Designing a nanobody against a phage tail terminator-like protein

The surface this nanobody covers is mostly helical, with neighbouring loops, and mixes charged side chains with hydrophobic ones. It belongs to a phage tail terminator-like protein from Chromobacterium, and the sequence may be just one domain. All structures and binding effects here come from computation, not experiment.

Target sequence: MAIRRALESRLLAWADARELPVAWEAVAFTPPAGAYLKVFLMPAEPVNMDLDSGIREYGLFQVSICTPSGVGPQQAESLADELRDVFAVDEVIGPVRISKTPYRSPGLPSDTHFIVPVTIRYSTI

Starting nanobody: QVQLVESGGGLVQPGGSLRLSCVASGFTISDDNMNWFRQAPGKEREFVAGVVAYEDYKYYADSVKGRFTVSRDDAKNTVYLQMNSLKPEDTGVYYCKRYDVETYSELWGQGTQVTVSS

The two are predicted to dock like this:
């Protein structure tokens, strides 16, 4: 809960400034004709560091950038580059630290949108 | 009952300043992203500035960077927008918005009018 809230709150700040609708995980959403974001949080299995330190949690926060199909990749790629700065490596966001520079996967076409997944790795501090 | 009430709008000359307030009731503002939007006559509502839940991360539209400052006072449950170096283009109704990232729902205030005119 706290991890998801912190990451989604930071993403929403950037999305609001760009006026990008966000399809939150497991929330009803009607894709617009224009660009939007789709999010997915993938927590990893907790790892015990030692008996006195408690449990560290690791995971991926995936933000897929969805732009209108048929017009080329430039908008999605530009937004992916911006997202790297929003979740810059070593940034502390609530209870987590961004553990690696966010990276994008190859874009995937669909009937309506070109989709560029961006992977943001985090760990608890 | 949850609500947001904006105040502090008015008529001001170009180059002047105003401070808007948004008082929240029925929820704690530090739990949610708090935003300011504005709407000029005949135009769509546009983002102005915001502050992220649980942290002091602030963000601004390019058109207001360096002139406007958003802040919050958790003790008063209030979000502020300090507007300096006002331009006629800043004229519009300013709305406070809360976004609850746990319920994925929005709450809007009624708005306060800002008019920048000679």
């Amino acid at each position: 809960m706290a991890i998801r809230r912190a990451l989604e709150s930071r993403l929403l700040a950037w999305a609001d400034a760009r006026e990008l609708p966000v399809a939150w995980e497991a929330v009803a959403f009607t894709p617009p004709a224009g660009a939007y974001l789709k999010v997915f949080l993938m927590p990893a299995e907790p790892v015990n560091m030692d008996l006195d330190s408690g449990i560290r949690e690791y995971g991926l926060f995936q933000v897929s950038i969805c732009t209108p199909s048929g017009v080329g990749p430039q908008q999605a790629e530009s937004l992916a580059d911006e997202l790297r700065d929003v979740f810059a490596v070593d940034e502390v966001i609530g209870p987590v630290r961004i553990s690696k520079t966010p990276y994008r996967s190859p874009g995937l076409p669909s009937d309506t949108h070109f989709i560029v997944p961006v992977t943001i790795r985090y760990s608890t501090i | 009952q949850v609500q947001l009430v904006e105040s502090g709008g008015g008529l001001v000359q170009p180059g002047g300043s105003l401070r808007l307030s948004c008082v929240a009731s029925g929820f704690t503002i530090s739990d949610d992203n708090m935003n300011w939007f504005r709407q000029a006559p005949g135009k769509e509502r546009e983002f102005v500035a915001g502050v992220v839940a649980y942290e002091d991360y602030k963000y601004y539209a390019d058109s207001v960077k360096g002139r406007f400052t958003v802040s919050r006072d958790d003790a008063k449950n209030t979000v502020y927008l300090q507007m300096n170096s006002l331009k006629p283009e800043d004229t519009g109704v300013y709305y406070c918005k809360r976004y609850d990232v746990e319920t994925y729902s929005e709450l809007w205030g009624q708005g306060t009018q800002v008019t920048v005119s000679s």

Residues are numbered sequentially along each chain, not by an antibody scheme. Every swap is in the binder, and each design is compared with the template, the best design so far.

1. Q: Y54 in CDR2 grazes the target's R5, and E102 in CDR3 forms a salt bridge with it. Is predicted binding enhanced by Y54→R with E102→L? A: No, it is essentially unaltered, and the template stays. Both new side chains rest against R5, but the bridge is gone and R54 brings a like charge close. The added contact may offset the poorer electrostatics.

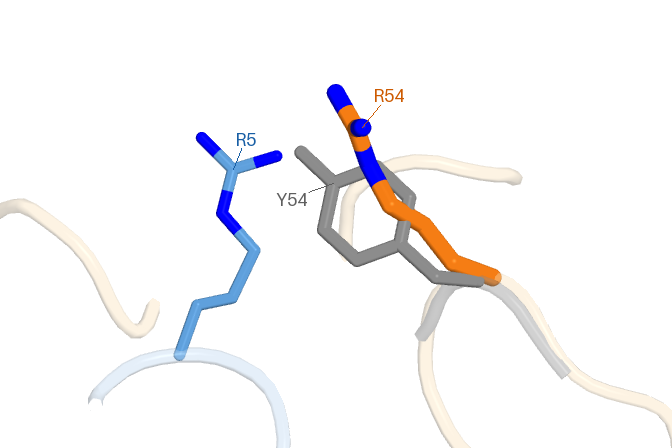
Y54→R beside the target's R5, with the old side chain gray, the new one orange and the target blue. Each close-up shows one of several predicted models, with close polar atoms joined by dashes; the text counts only contacts that most of the models share.

2. Q: Y104 in CDR3 hydrogen-bonds to the target's E8 and lies against E8, W24 and V27. Would Y104→F be predicted to bind less well than the template? A: Yes, less well, and the nanobody can no longer be placed with confidence. Phenylalanine lacks only the hydroxyl, which suggests that the bond to E8 matters.

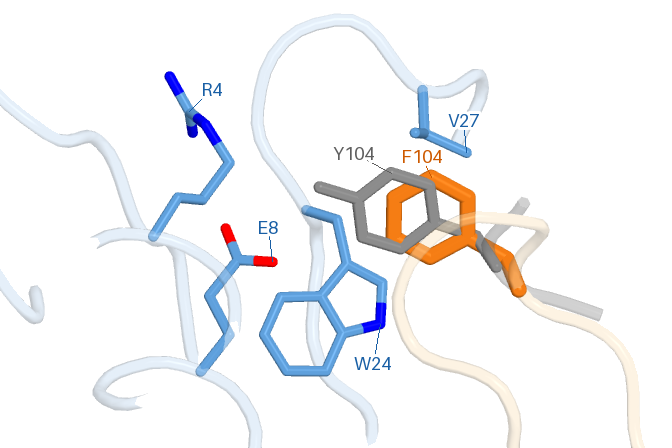
Y104→F with the target's R4, E8, W24 and V27.

3. Q: E55 in CDR2 makes a salt bridge with the target's R10. Does E55→F strengthen predicted binding? A: No, binding gets much weaker, and no reliable binding position emerges. A bulky, neutral ring probably cannot replace a carboxylate as the arginine's partner.

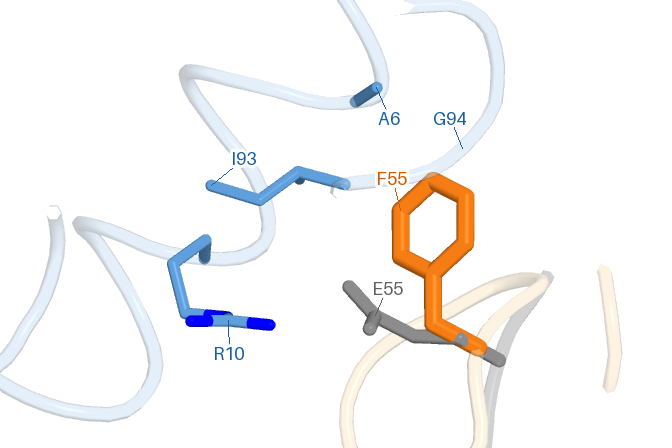
E55→F with the target's A6, R10, I93 and G94.

4. Q: D32 in CDR1 has no lasting contact with the target. With D32→S, would the nanobody be expected to lose grip? A: No, its predicted grip tightens, and this becomes the template. Serine makes no lasting contact either, and the binder's Y57 leaves the target's A13. The contacts do not explain the gain.

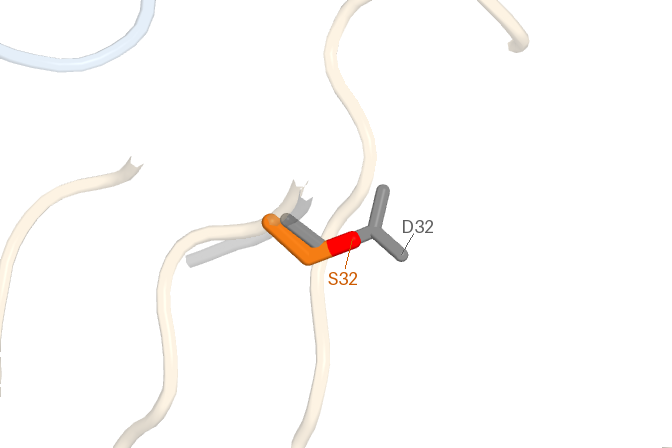
D32→S, with no target residue near enough to draw.

5. Q: E106 in CDR3 also lacks a steady partner on the target. Is predicted binding enhanced by E106→Y? A: No, it is about the same, and the template stays. The tyrosine only brushes the target's L12 and D16, apparently too lightly to help.

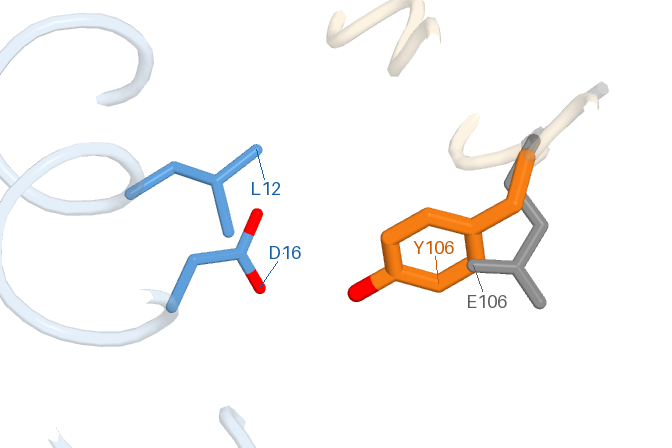
E106→Y near the target's L12 and D16.

6. Q: N33 in CDR1 hydrogen-bonds to the backbone of the target's S9 and touches S9 and L12, while Y104 meets the target's E8, W24 and V27. Would N33→Q with Y104→I be predicted to bind less well? A: Yes, far less well, and the modelled complex is uncertain. Glutamine may be too long for the backbone bond, and isoleucine has neither ring nor hydroxyl, but the two effects cannot be separated.

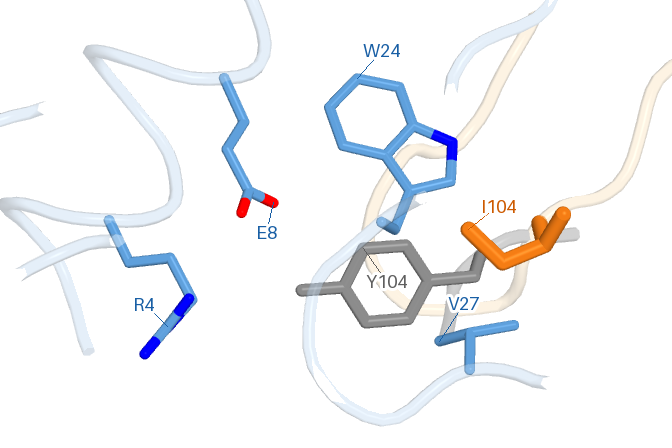
Y104→I with the target's R4, E8, W24 and V27.

7. Q: Y57 in CDR2 leans on the target's R10. Does Y57→K strengthen predicted binding? A: Yes, it does, and K57 joins S32 in the template. Lysine still lies along R10 despite their like charges, so the contacts offer no clear reason. A slim, flexible chain may fit here more easily than a ring.

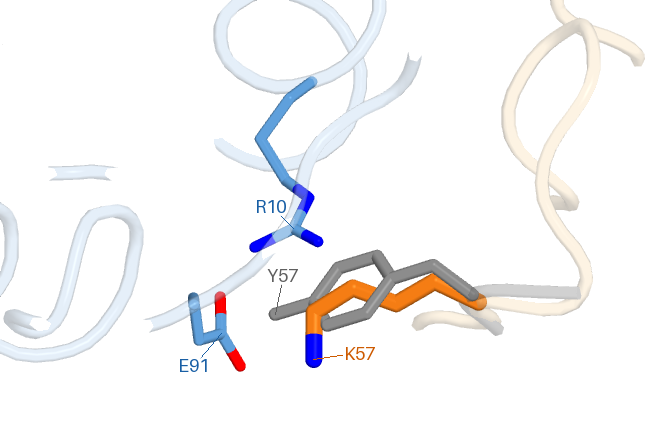
Y57→K with the target's R10 and E91.

8. Q: In this template, the binder's E106 still has no steady target contact. Would E106→Y now be expected to cost grip? A: Yes, the predicted grip loosens. The tyrosine skims only the target's L12, which does not account for the loss. A swap that is neutral in one template need not be neutral in another.

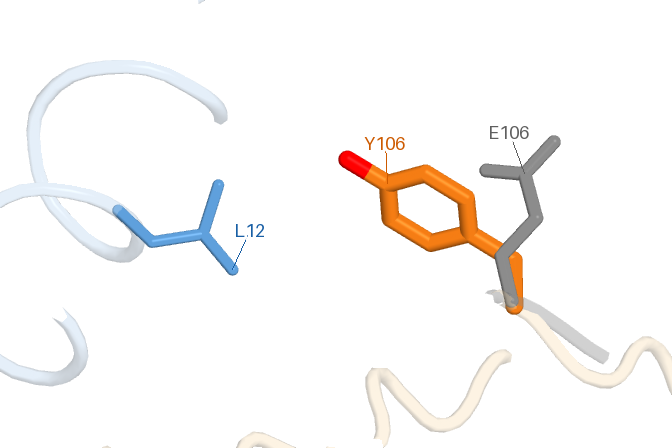
E106→Y near the target's L12.

9. Q: V52 in CDR2 sits against the target's S9 and A13. Is predicted binding enhanced by V52→L? A: No, it is greatly diminished, with no dependable placement on the target. These small residues let the helix come close, probably leaving too little room for leucine.

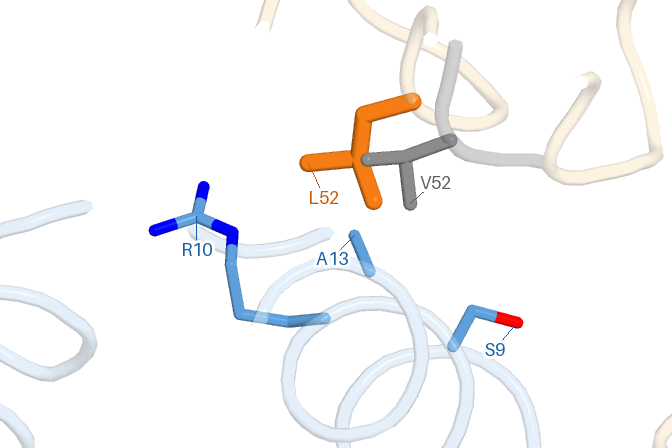
V52→L with the target's S9, R10 and A13.

10. Q: The binder's Y104 bonds to the target's E8 and covers W24 and V27. Would Y104→N be predicted to bind less well? A: Yes, far less well. Asparagine keeps only the contact with W24, while the binder's V52 picks up the target's R10. Though polar, asparagine seems too short to reach E8 or cover the hydrophobic patch.

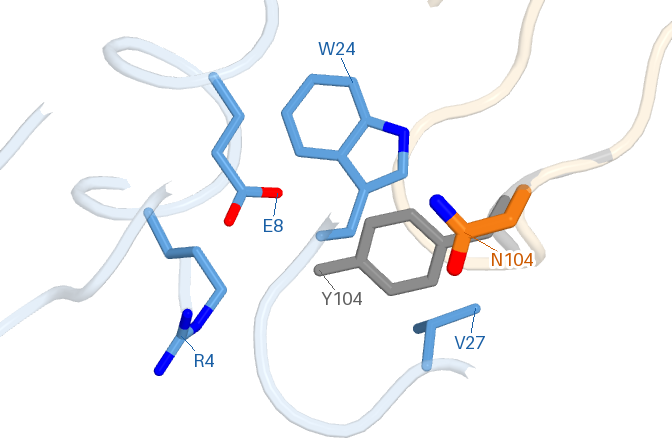
Y104→N with the target's R4, E8, W24 and V27.

11. Q: Y99 in CDR3 touches the target's L12 and W24 and hydrogen-bonds to W24, while the binder's E102 touches and forms a salt bridge with the target's R5. Does Y99→S with E102→D strengthen predicted binding? A: Yes, and both swaps enter the template. S99 gives up W24, keeps L12 and hydrogen-bonds to the target's D16, while D102 retains the bridge. The binder's F37, Y54 and V101 gain contact with the target's E19, M1 and L12 respectively, though its N33 and F47 lose their packing against S9 and D16. Shorter side chains may let the nanobody settle differently, but neither swap can be credited alone.

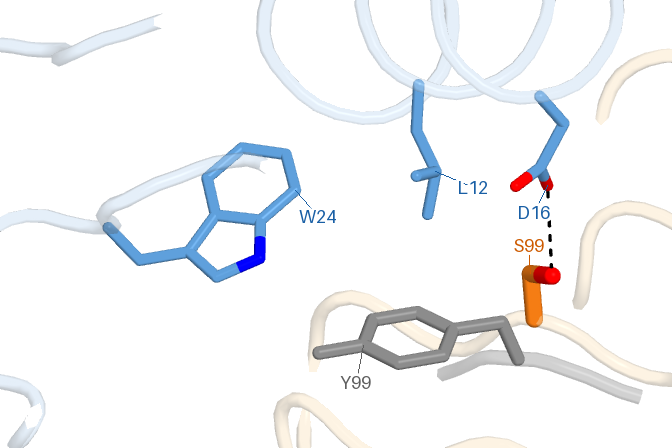
Y99→S with the target's L12, D16 and W24.

12. Q: The binder's S99 touches the target's L12 and bonds to D16. With S99→D, would the nanobody be expected to lose grip? A: Yes, its predicted grip loosens. Aspartate keeps L12 but replaces the hydrogen bond with a negative charge beside D16, so repulsion is a likely cause. The binder's F37 also leaves the target's E19.

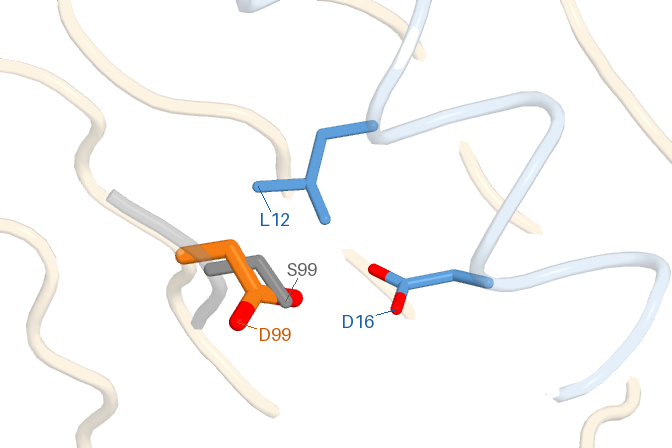
S99→D with the target's L12 and D16.

13. Q: The binder's Y104 still meets the target's E8, W24 and V27. Is predicted binding enhanced by Y104→R? A: No, it is diminished. Arginine forms a salt bridge with E8 and touches W24, but loses V27, and the binder's Y54 loses a hydrogen bond to the target's R5. Charge pairing apparently cannot make up for the ring's fit.

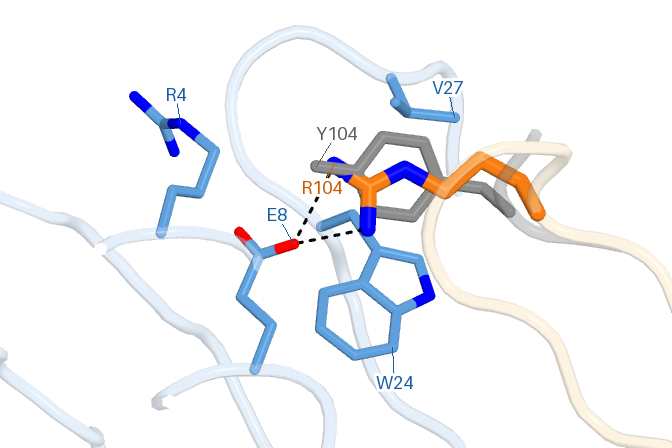
Y104→R with the target's R4, E8, W24 and V27.

14. Q: The binder's S99 touches the target's L12 and bonds to D16, and its D102 pairs with the target's R5. Would S99→T with D102→E be predicted to bind less well? A: Yes, far less well. E102 keeps the salt bridge and T99 keeps L12, but the bond to D16 vanishes, as does the contact between the binder's F37 and the target's E19. Threonine's extra methyl may misalign its hydroxyl, though the longer glutamate could also contribute.

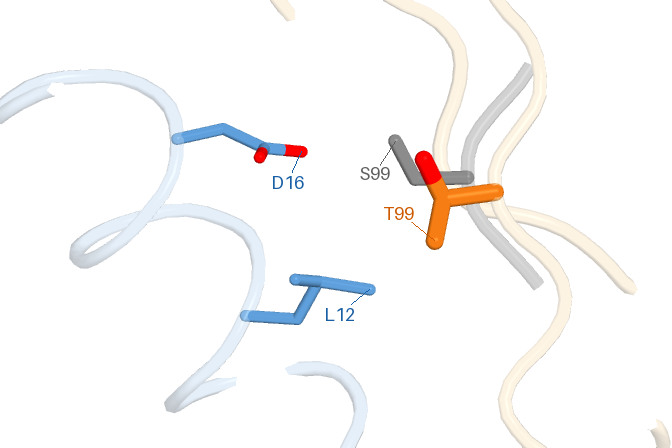
S99→T with the target's L12 and D16.

15. Q: A53 in CDR2 lightly touches the target's M1 and S9, and the binder's D102 bridges to the target's R5. Does A53→V with D102→Q strengthen predicted binding? A: No, binding gets weaker. V53 just grazes R5 and S9, Q102 holds R5 by a hydrogen bond instead of a salt bridge, and the binder's Y54 leaves M1. The lost charge may matter, but so may the bulkier valine.

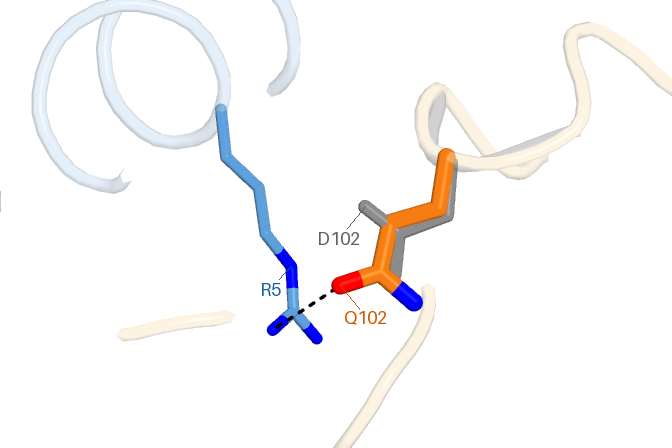
D102→Q beside the target's R5.

16. Q: The binder's N33 hydrogen-bonds to the backbone of the target's S9. Would N33→I be expected to cost grip? A: Yes, the predicted grip loosens. Isoleucine rests on the target's S9, L12 and A13 but cannot make that bond. The binder's R45 and K57 gain salt bridges to the target's E19 and E91, while its F47 loses a backbone bond to E19. The added contacts seem not to repay the lost hydrogen bonds.

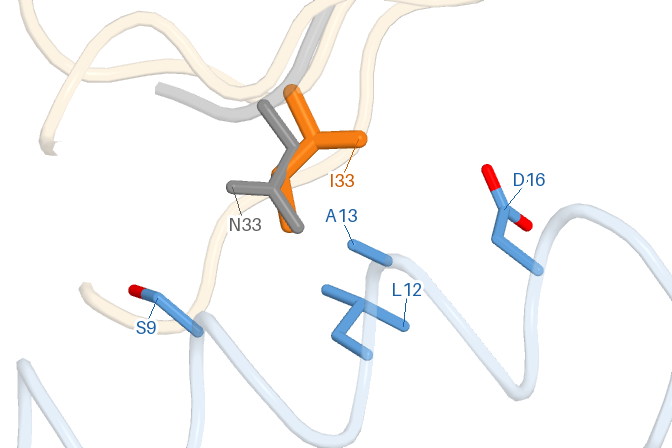
N33→I with the target's S9, L12, A13 and D16.

17. Q: The binder's K57 lies along the target's like-charged R10. Is predicted binding enhanced by K57→W? A: No, it is diminished. Tryptophan touches the target's R10 and A13, but the binder's F47 loses its bond to the target's E19, V52 leaves A13 and Y54 leaves M1. A large ring here may nudge the rest of the interface out of place.

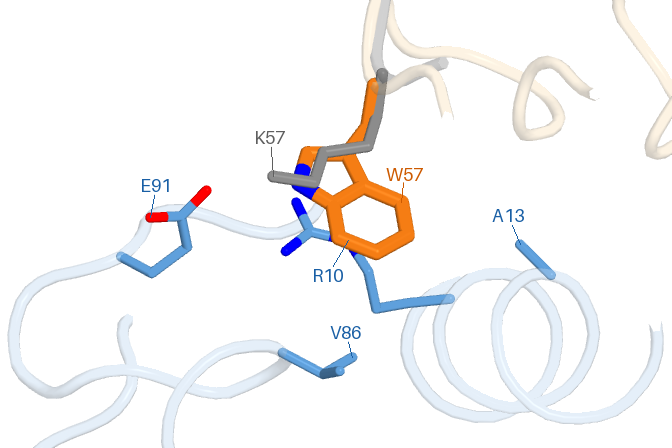
K57→W with the target's R10, A13, V86 and E91.

The best design is number 11, carrying D32→S, Y57→K, Y99→S and E102→D. It is predicted to bind far better than the starting nanobody, and its interface is modelled with confidence.

Final nanobody: QVQLVESGGGLVQPGGSLRLSCVASGFTISDSNMNWFRQAPGKEREFVAGVVAYEDKKYYADSVKGRFTVSRDDAKNTVYLQMNSLKPEDTGVYYCKRSDVDTYSELWGQGTQVTVSS

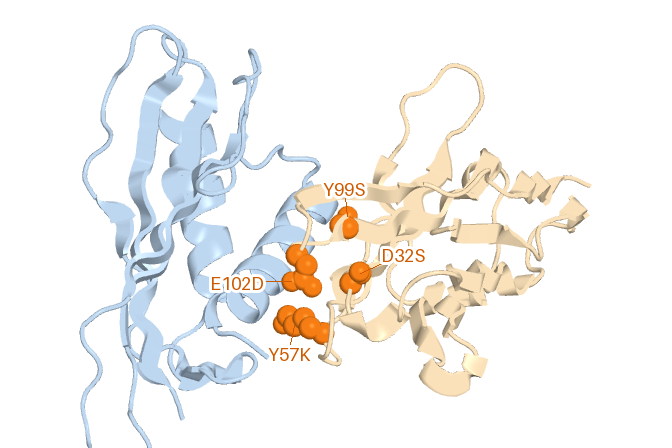
The final complex, with the target pale blue, the binder pale orange and the side chains changed from the start as orange spheres.

What does this target want from a binder? The predictions favor tyrosine at binder position 104, with a hydroxyl for the target's E8 and a ring for W24 and V27. They favor acidic partners for the target's arginines: E55 for R10 and, less firmly established, D102 for R5. Along the helix, they prefer the binder's compact V52 against S9 and A13, and its N33 bonded to the S9 backbone. The target's D16 is met by the binder's N35, K97 and small, polar S99. Serine at binder position 32 and lysine at 57 are also favored, for reasons the contacts leave open.

The predictions argue against extra bulk at binder position 52, aromatic rings at 55 and 57, a negative charge at 99, and each replacement tried for Y104. They also show that a new contact or salt bridge need not improve a design when it displaces a well-fitted interaction.